A binder for this target has to settle on a surface that is greasy and charged at once. Phenylalanines and isoleucines offer oily patches, but lysines crowd around them, and a couple of acidic side chains sit close by. An oily residue must find the patches without stranding itself among the charges, and a charged one must meet its opposite. The target is a VapC family toxin from a Woesearchaeota archaeon, part of a type II toxin-antitoxin system; toxins of this family are typically RNA-cutting enzymes. The binder is a nanobody, a single antibody domain that makes contact mainly through three loops, CDR1, CDR2 and CDR3.

All the structures here, and every claim about stronger or weaker binding, come from a computer model's predictions; none was measured at the bench.

Target sequence: MSGIAFIDASIFLEVFFDDAKAEECEKFLKSLGADEKIGYTSDFLIYACIIAIENRFKGPKKLENALIFFKNCPNLTVLRPRWDELHYAIQVIKSEKLDFDDSLVVACMKSNGITKLASLDRHFDKVRGIERVLK

Starting nanobody: EVQLVESGGGLVQPGGSLRLSCAASGFIFQFRIMAWFRQAPGKEREFVAESLFDTVLEYGASVVGRFTMSRDDSKNTVYLQMNSLRAEDTAVYYCAARRPLPEGGDYEYWGQGTLVTVSS

A model of the two together, with the target as the first chain:
Amino acid sequence: MSGIAFIDASIFLEVFFDDAKAEECEKFLKSLGADEKIGYTSDFLIYACIIAIENRFKGPKKLENALIFFKNCPNLTVLRPRWDELHYAIQVIKSEKLDFDDSLVVACMKSNGITKLASLDRHFDKVRGIERVLK
Amino acid sequence: EVQLVESGGGLVQPGGSLRLSCAASGFIFQFRIMAWFRQAPGKEREFVAESLFDTVLEYGASVVGRFTMSRDDSKNTVYLQMNSLRAEDTAVYYCAARRPLPEGGDYEYWGQGTLVTVSS
């Protein structure tokens, strides 16, 4: 079904920081609920978003708002990488020359049969079997 | 074009109740902090309540325990249930919207307001 995508941290951070493509990313996230799409992300990407927000803003209020956002994002499933995915990510580093975080995204996608990736990071364009959406 | 349209204001006796509504259009309502403010004649605008999704983030000290904010994302509408109304609750009530994280906390959209008068 064409409604399944993995969502990278860059999509959430674009919205959170109100950057150049924030509106475009918001429309994508809203489409998960309206178009019966299913979005996947992973716990480590949520933590990466929280760390980025903490580095940018002082005080816990912005962190709490971000957590509320993740909890309420429509049709978003949060995956937890298992040891198999962590070990496979090392192989992805070797074969695709990505850093660990990007390689773990690839590993999670492959392990779950997900081929569409919402990400603003062009490094994924070279990865076989992954179609980057939201260009 | 962005619109926030408040309704439900009116004249009510002290101790009474009133429910305000704010219909939103022209932006992605679901992902905004929605808020109620009020302004009595001759006074500064006062924060009343704000929510992100179904979570009320804060109530103003003067209304906590008496007012309840809620929202219906399917109708792009926020509500303010006002109970145990007092004369000092007399004000024009405004609906407002902002993004959750940008610094400053400035509200980017405002409604025209609805008048609530609490008088015997």

Residues are numbered sequentially along each chain. In the starting model, the nanobody's CDR3 did much of the work. Its Leu101 sat among the target's Phe16, Ile53, Phe57 and Lys62, while its Arg99 paired with the target's acidic Asp18 and Glu26. From CDR2, Leu52 and Phe53 covered a helix carrying Asn65, Ile68, Phe69 and Asn72. From CDR1, Phe31 lay against Phe69 and its neighbors, and Arg32 formed a salt bridge with Glu26. Each mutant below was built on the running best, which at first was this starting design.

The first mutant put valine in place of Pro100, in CDR3. The proline's backbone hydrogen-bonded to the target's Asn65, but its side chain made no steady contact. Predicted affinity was higher, and the valine became part of the running best. It kept the backbone bond and added side-chain contact with Asn65 and Phe69, while Ile28 let go of the target's Lys27. A likely reason is that valine offered a greasy surface to Phe69.

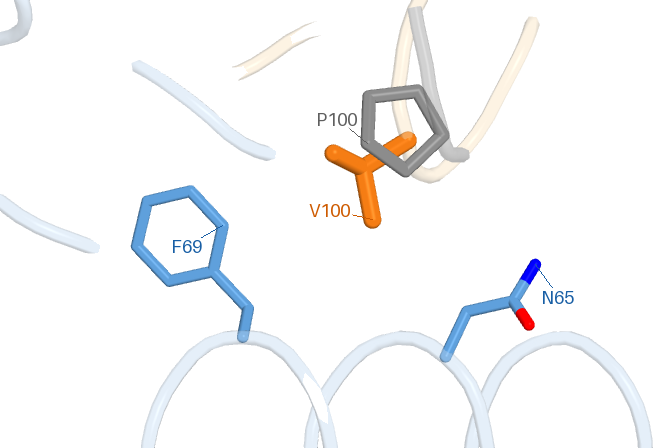
Valine in place of Pro100, near the target's Asn65 and Phe69, with the old side chain in gray, the new one in orange and the target's residues in blue. The close-ups each come from a single predicted structure, whose polar contacts are dashed; some don't hold up in repeat predictions, and the text doesn't count them.

Next came tyrosine in place of Arg99, the CDR3 residue that lay against the target's Asp18 and formed a salt bridge with it. The mutant was far inferior by the score, so the arginine stayed. The model could no longer place the nanobody with any confidence, leaving no reliable contacts to read. Tyrosine carries no positive charge to answer Asp18, which probably mattered.

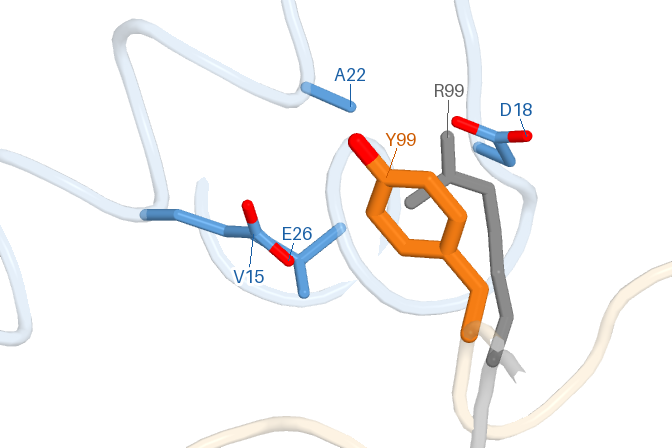
Tyrosine in place of Arg99, with the target's Val15, Asp18, Ala22 and Glu26.

Another mutant carried phenylalanine in place of Leu101, the CDR3 side chain nestled among the target's Phe16, Ile53, Phe57 and Lys62. Predicted affinity fell, and the leucine was kept. Yet the phenylalanine held all four contacts and added Asn65 and Ala66, so the contact list does not explain the loss. Perhaps the larger ring simply fitted less comfortably.

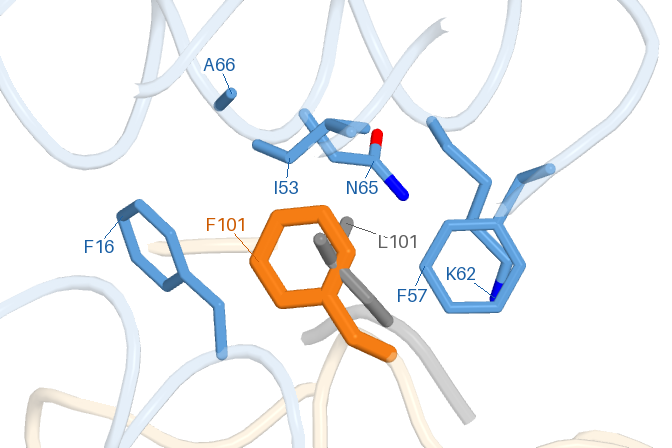
Phenylalanine in place of Leu101, with the target's Phe16, Ile53, Phe57, Lys62, Asn65 and Ala66.

The same leucine was then exchanged for histidine, which is also a ring but a polar one. This replacement was computed to be strongly unfavorable, and the running best stood. No dependable placement emerged from the model. Histidine is probably too polar for a spot lined by two phenylalanines and an isoleucine.

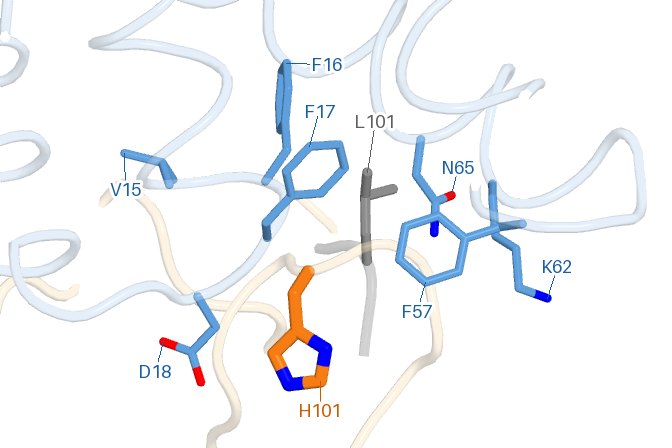
Histidine in place of Leu101, with Phe16, Phe57, Lys62 and Asn65 among the target residues drawn.

Arginine in place of Leu101 set a long, positively charged side chain in that same greasy setting. Predicted affinity was much lower, and the leucine remained. Again the model gave no trustworthy pose. Positive charge next to the target's Lys62 would be expected to repel, and the oily neighbors offer it nothing in return.

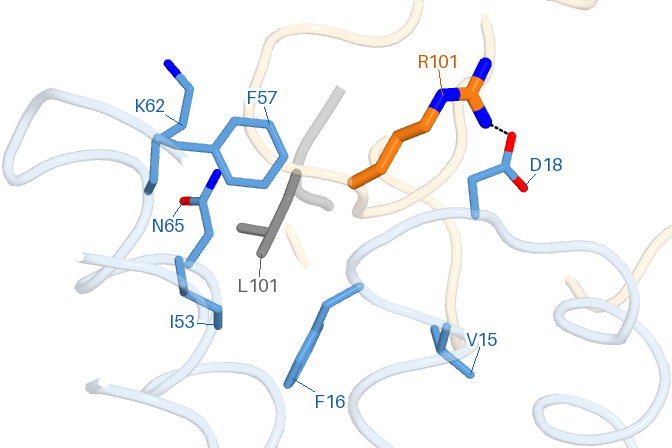
Arginine in place of Leu101, with Phe16, Ile53, Phe57 and Lys62 among the target residues drawn.

One mutant combined three replacements: threonine in place of Ile33 in CDR1, histidine in place of Leu52 in CDR2, and asparagine in place of Arg99 in CDR3. Ile33 only grazed the target's Asn65, Leu52 lay against Asn65 and Ile68, and Arg99 held its salt bridge with Asp18. By the score the trio was far inferior, and none of it was carried forward. The predicted docking lost its certainty altogether. Losing both a greasy contact and a charge pair may have contributed, but the shares cannot be separated.

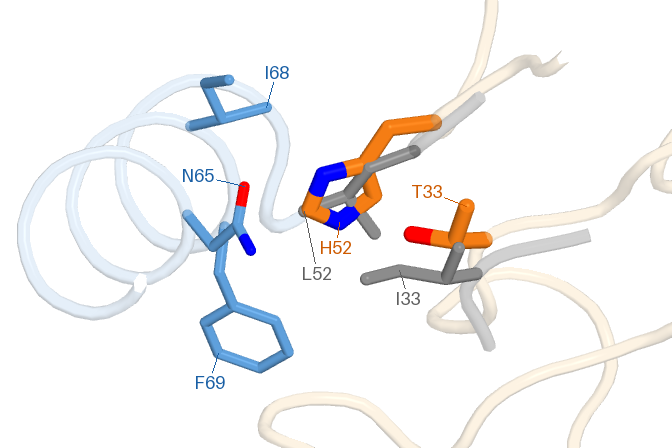
Histidine in place of Leu52 and threonine in place of Ile33, with the target's Asn65, Ile68 and Phe69.

Phenylalanine then took the place of Pro102, a CDR3 residue whose side chain lightly brushed the target's Phe57 and Lys62. The replacement was computed to be unfavorable, and the proline stayed. The new ring had only a glancing contact with Lys62 and none with Phe57, although Ile28 regained Lys27. The extra bulk apparently found no greasy partner.

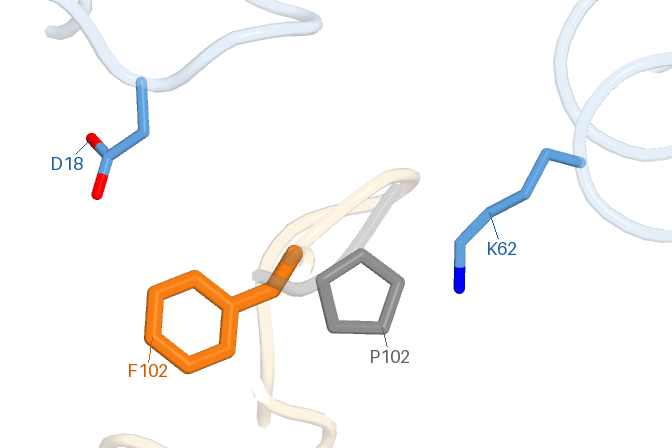
Phenylalanine in place of Pro102, with the target's Asp18 and Lys62.

A subtler mutant had leucine in place of Ile28, in CDR1, where the isoleucine rested on the target's Glu26 and Lys30. Predicted affinity was lower, so the isoleucine was retained. The leucine still touched Glu26 but had exchanged Lys30 for Lys27. The two side chains are equally greasy, so their difference in shape is the likeliest cause.

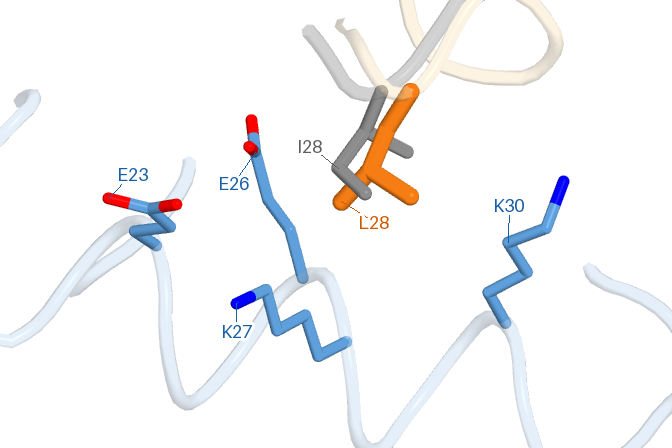
Leucine in place of Ile28, with the target's Glu23, Glu26, Lys27 and Lys30.

Isoleucine in place of Pro102 returned to the residue grazing Phe57 and Lys62. The mutant was inferior by the score and was set aside. Isoleucine lay against the target's Asp18 and its backbone hydrogen-bonded to Lys62, but the nearby Val100 lost its contact with Asn65. A greasy side chain gains little from an acidic partner, which may be part of the answer.

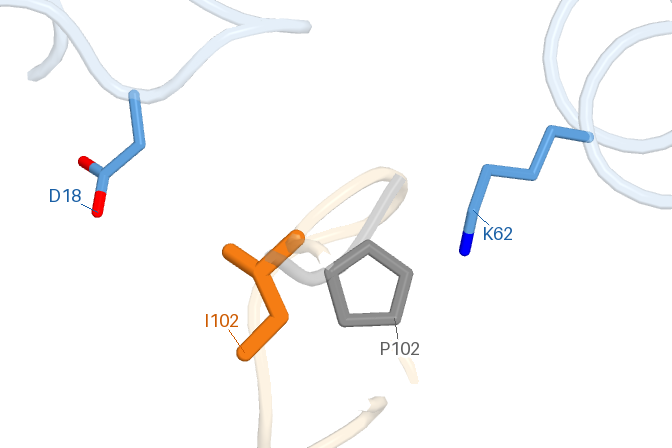
Isoleucine in place of Pro102, with the target's Asp18 and Lys62.

The next mutant made three replacements: methionine in place of Gln30 in CDR1, and valine in place of Thr55 and isoleucine in place of Val56, both in CDR2. Gln30 had just skimmed the target's Lys30 and Pro74, Thr55 lay against Ile68, and Val56 had no steady target contact. Predicted affinity rose, and all three entered the running best. Methionine made fuller contact with Lys30 and Pro74, Val55 kept Ile68, and Ile56 still touched nothing steadily. Greasier side chains plausibly suited Pro74 and Ile68, though the trio was never split to show which change mattered.

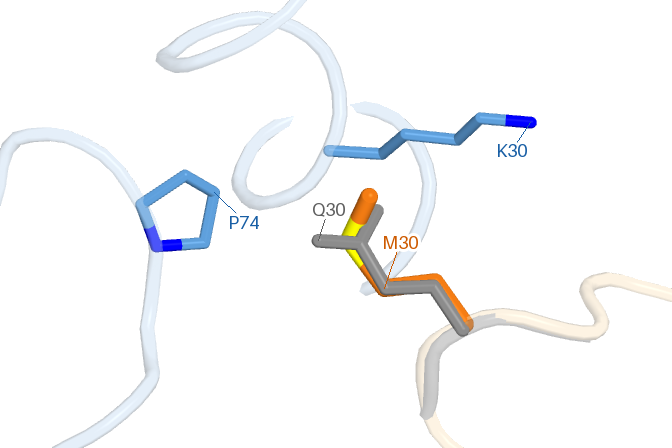
Methionine in place of Gln30, with the target's Lys30 and Pro74.

Aspartate in place of Gly105 changed a CDR3 residue with no steady contact with the target. The replacement was computed to be favorable and was carried forward. Asp105 touched nothing on the target either, but Val100 now reached Phe16 and Pro102 lay more fully on Lys62. Any benefit was therefore probably indirect, and the contacts do not show how it arose.

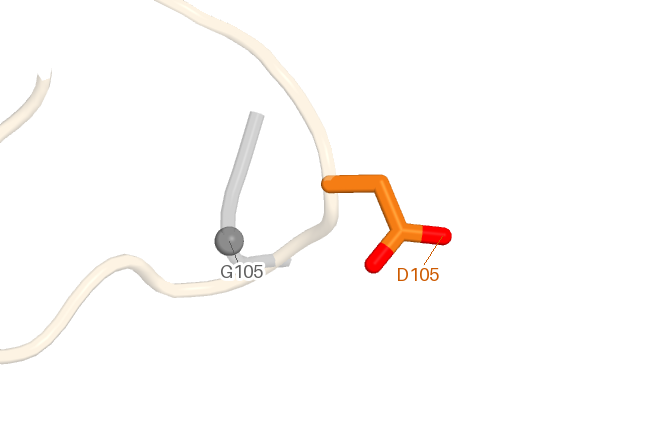
Aspartate in place of Gly105, where no target residue is close enough to be drawn.

Three more replacements came together: leucine in place of Phe53 and serine in place of Val55, both in CDR2, and leucine in place of Val100 in CDR3. Phe53 covered the target's Phe69 and Asn72, Val55 touched Ile68, and Val100 met Phe16, Asn65 and Phe69 while its backbone bonded to Asn65. Predicted affinity dropped sharply, and the running best was unchanged. Leu53 kept both its partners, Ser55 only skimmed Ile68 and Asn72, and Leu100 lost its side-chain contact with Asn65. Phe31 also slipped off Lys30 and Pro74. Serine is a poor match for greasy Ile68, but the blame cannot be assigned to one change.

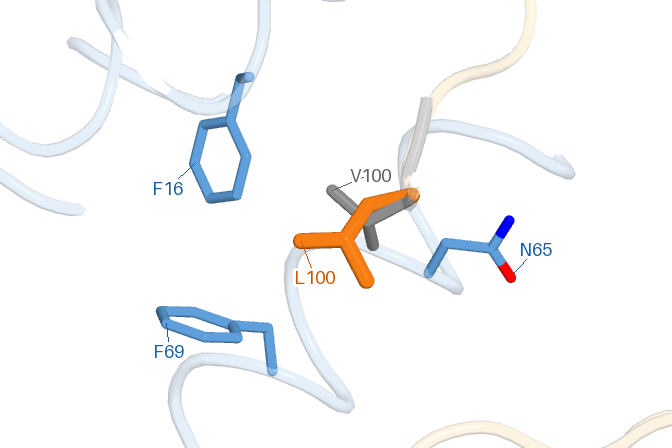
Leucine in place of Val100, with the target's Phe16, Asn65 and Phe69.

Tyrosine in place of Leu52 tested CDR2 where the leucine lay on the target's Asn65 and Ile68. By the score the mutant was far inferior, and the leucine stayed. Tyrosine kept both contacts and gained Phe69, but Val100 lost its own hold on Phe69. The larger side chain may have crowded its neighbor.

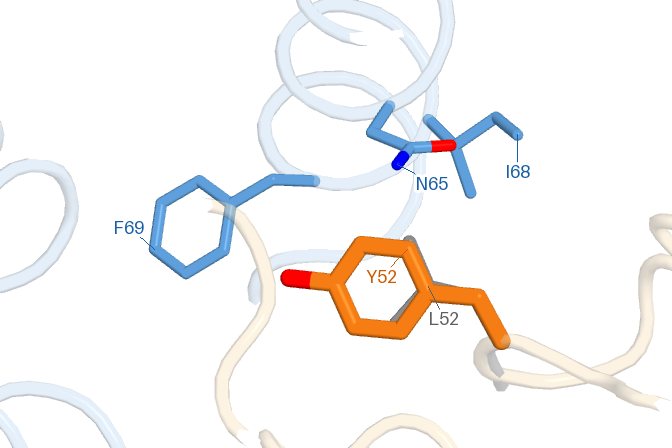
Tyrosine in place of Leu52, with the target's Asn65, Ile68 and Phe69.

Another trio had alanine in place of Phe53, lysine in place of Val55 and lysine in place of Arg99. Before the change, Phe53 covered Phe69 and Asn72, Val55 touched Ile68, and Arg99 paired with Asp18. The combination was computed to be unfavorable, and nothing was kept. Lys99 preserved the salt bridge and Lys55 still reached Ile68, but Ala53 touched only Asn72. The loss of the aromatic ring over Phe69 is a reasonable suspect, not an isolated cause.

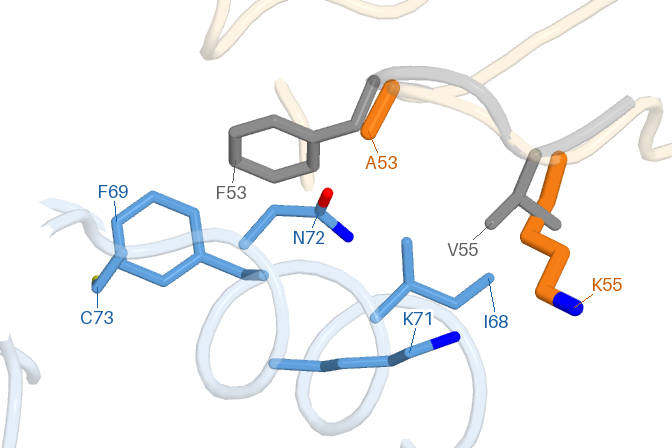
Alanine in place of Phe53 and lysine in place of Val55, with the target's Ile68, Phe69, Lys71, Asn72 and Cys73.

The following mutant joined asparagine in place of Ile28, threonine in place of Val100 and isoleucine in place of Glu103. Ile28 lay on the target's Glu26, Val100 on Phe16, Asn65 and Phe69, and Glu103 touched Phe57 and formed a salt bridge with Arg56. Predicted affinity was far lower, so all three were dropped. Asn28 gained a backbone hydrogen bond to Lys30 and Ile103 contacted Phe16, Phe17 and Phe57, but Thr100 held nothing steadily and Leu101 lost Ile53 and Phe57. Swapping valine's greasy surface for a more polar one, and giving up a charge pair, may both have hurt.

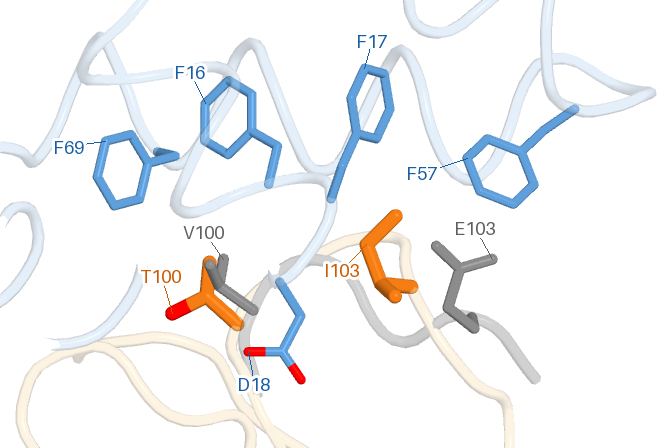
Isoleucine in place of Glu103 and threonine in place of Val100, with the old binder laid onto the new pose and the target's Phe16, Phe17, Asp18, Phe57 and Phe69 drawn.

Glutamine in place of Leu101 brought a polar but uncharged side chain to the spot among Phe16, Ile53, Phe57 and Lys62. Predicted affinity fell steeply, and the leucine held its place. Glutamine's side chain hydrogen-bonded to the backbone of Lys62, but contact with Ile53 disappeared. One new hydrogen bond probably could not repay a polar group placed among oily ones.

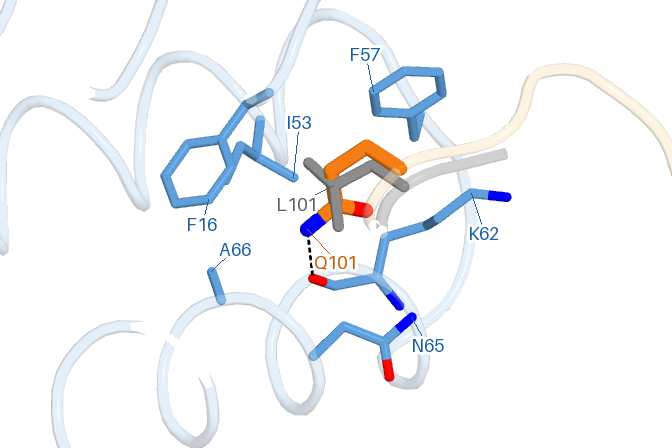
Glutamine in place of Leu101, with the target's Phe16, Ile53, Phe57, Lys62, Asn65 and Ala66.

Finally, one mutant carried phenylalanine in place of Ile28, valine in place of Leu101 and isoleucine in place of Pro102. Ile28 lay on Glu26, Leu101 filled its usual greasy site, and Pro102 contacted Lys62 through both side chain and backbone. The set was far inferior by the score and was not adopted. Phe28 spread over Glu26, Lys27 and Lys30, but Val101 lost Lys62, Ile102 kept only its backbone bond, and Val100 lost its backbone bond to Asn65. The shorter valine may have filled the site less well, though the three effects remain entangled.

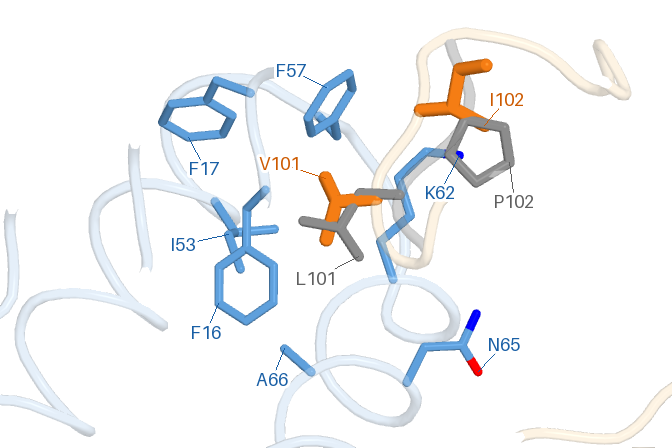
Valine in place of Leu101 and isoleucine in place of Pro102, with Phe16, Phe17, Ile53, Phe57 and Lys62 among the target residues drawn.

The overall best was therefore the mutant that added Asp105. It differed from the start by Met30, Val55, Ile56, Val100 and Asp105, and its predicted affinity was far higher than the starting design's.

Final nanobody: EVQLVESGGGLVQPGGSLRLSCAASGFIFMFRIMAWFRQAPGKEREFVAESLFDVILEYGASVVGRFTMSRDDSKNTVYLQMNSLRAEDTAVYYCAARRVLPEGDDYEYWGQGTLVTVSS

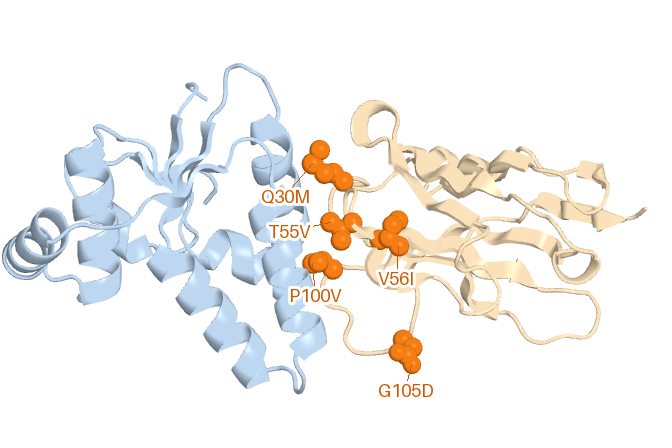
The whole final complex, with the target in pale blue, the binder in pale orange and the side chains that differ from the start as orange spheres.

The predictions favor a binder that keeps leucine at position 101, among the target's Phe16, Ile53, Phe57 and Lys62. Phenylalanine there was worse, and histidine, arginine and glutamine were much worse; valine fared badly too, but only in company. Position 99 appears to need a positive charge facing Asp18. Arginine is the safest choice, since lysine kept the contact but was tried only within a losing trio. At position 100, valine improved on proline, while leucine and threonine appeared only in losing combinations.

In CDR2, leucine at 52 suits Asn65 and Ile68, and tyrosine is best avoided. Phenylalanine at 53 and a greasy residue at 55 look sensible over Phe69 and Ile68, though neither was tested alone. In CDR1, isoleucine at 28 was preferred to leucine, and methionine at 30 came in with a favorable group. Proline at 102 beat both phenylalanine and isoleucine, and Glu103, paired with Arg56, is worth keeping, if with less certainty. Above all, the predictions warn against polar or charged side chains in the greasy site around Leu101, and against assuming that more contacts mean tighter binding.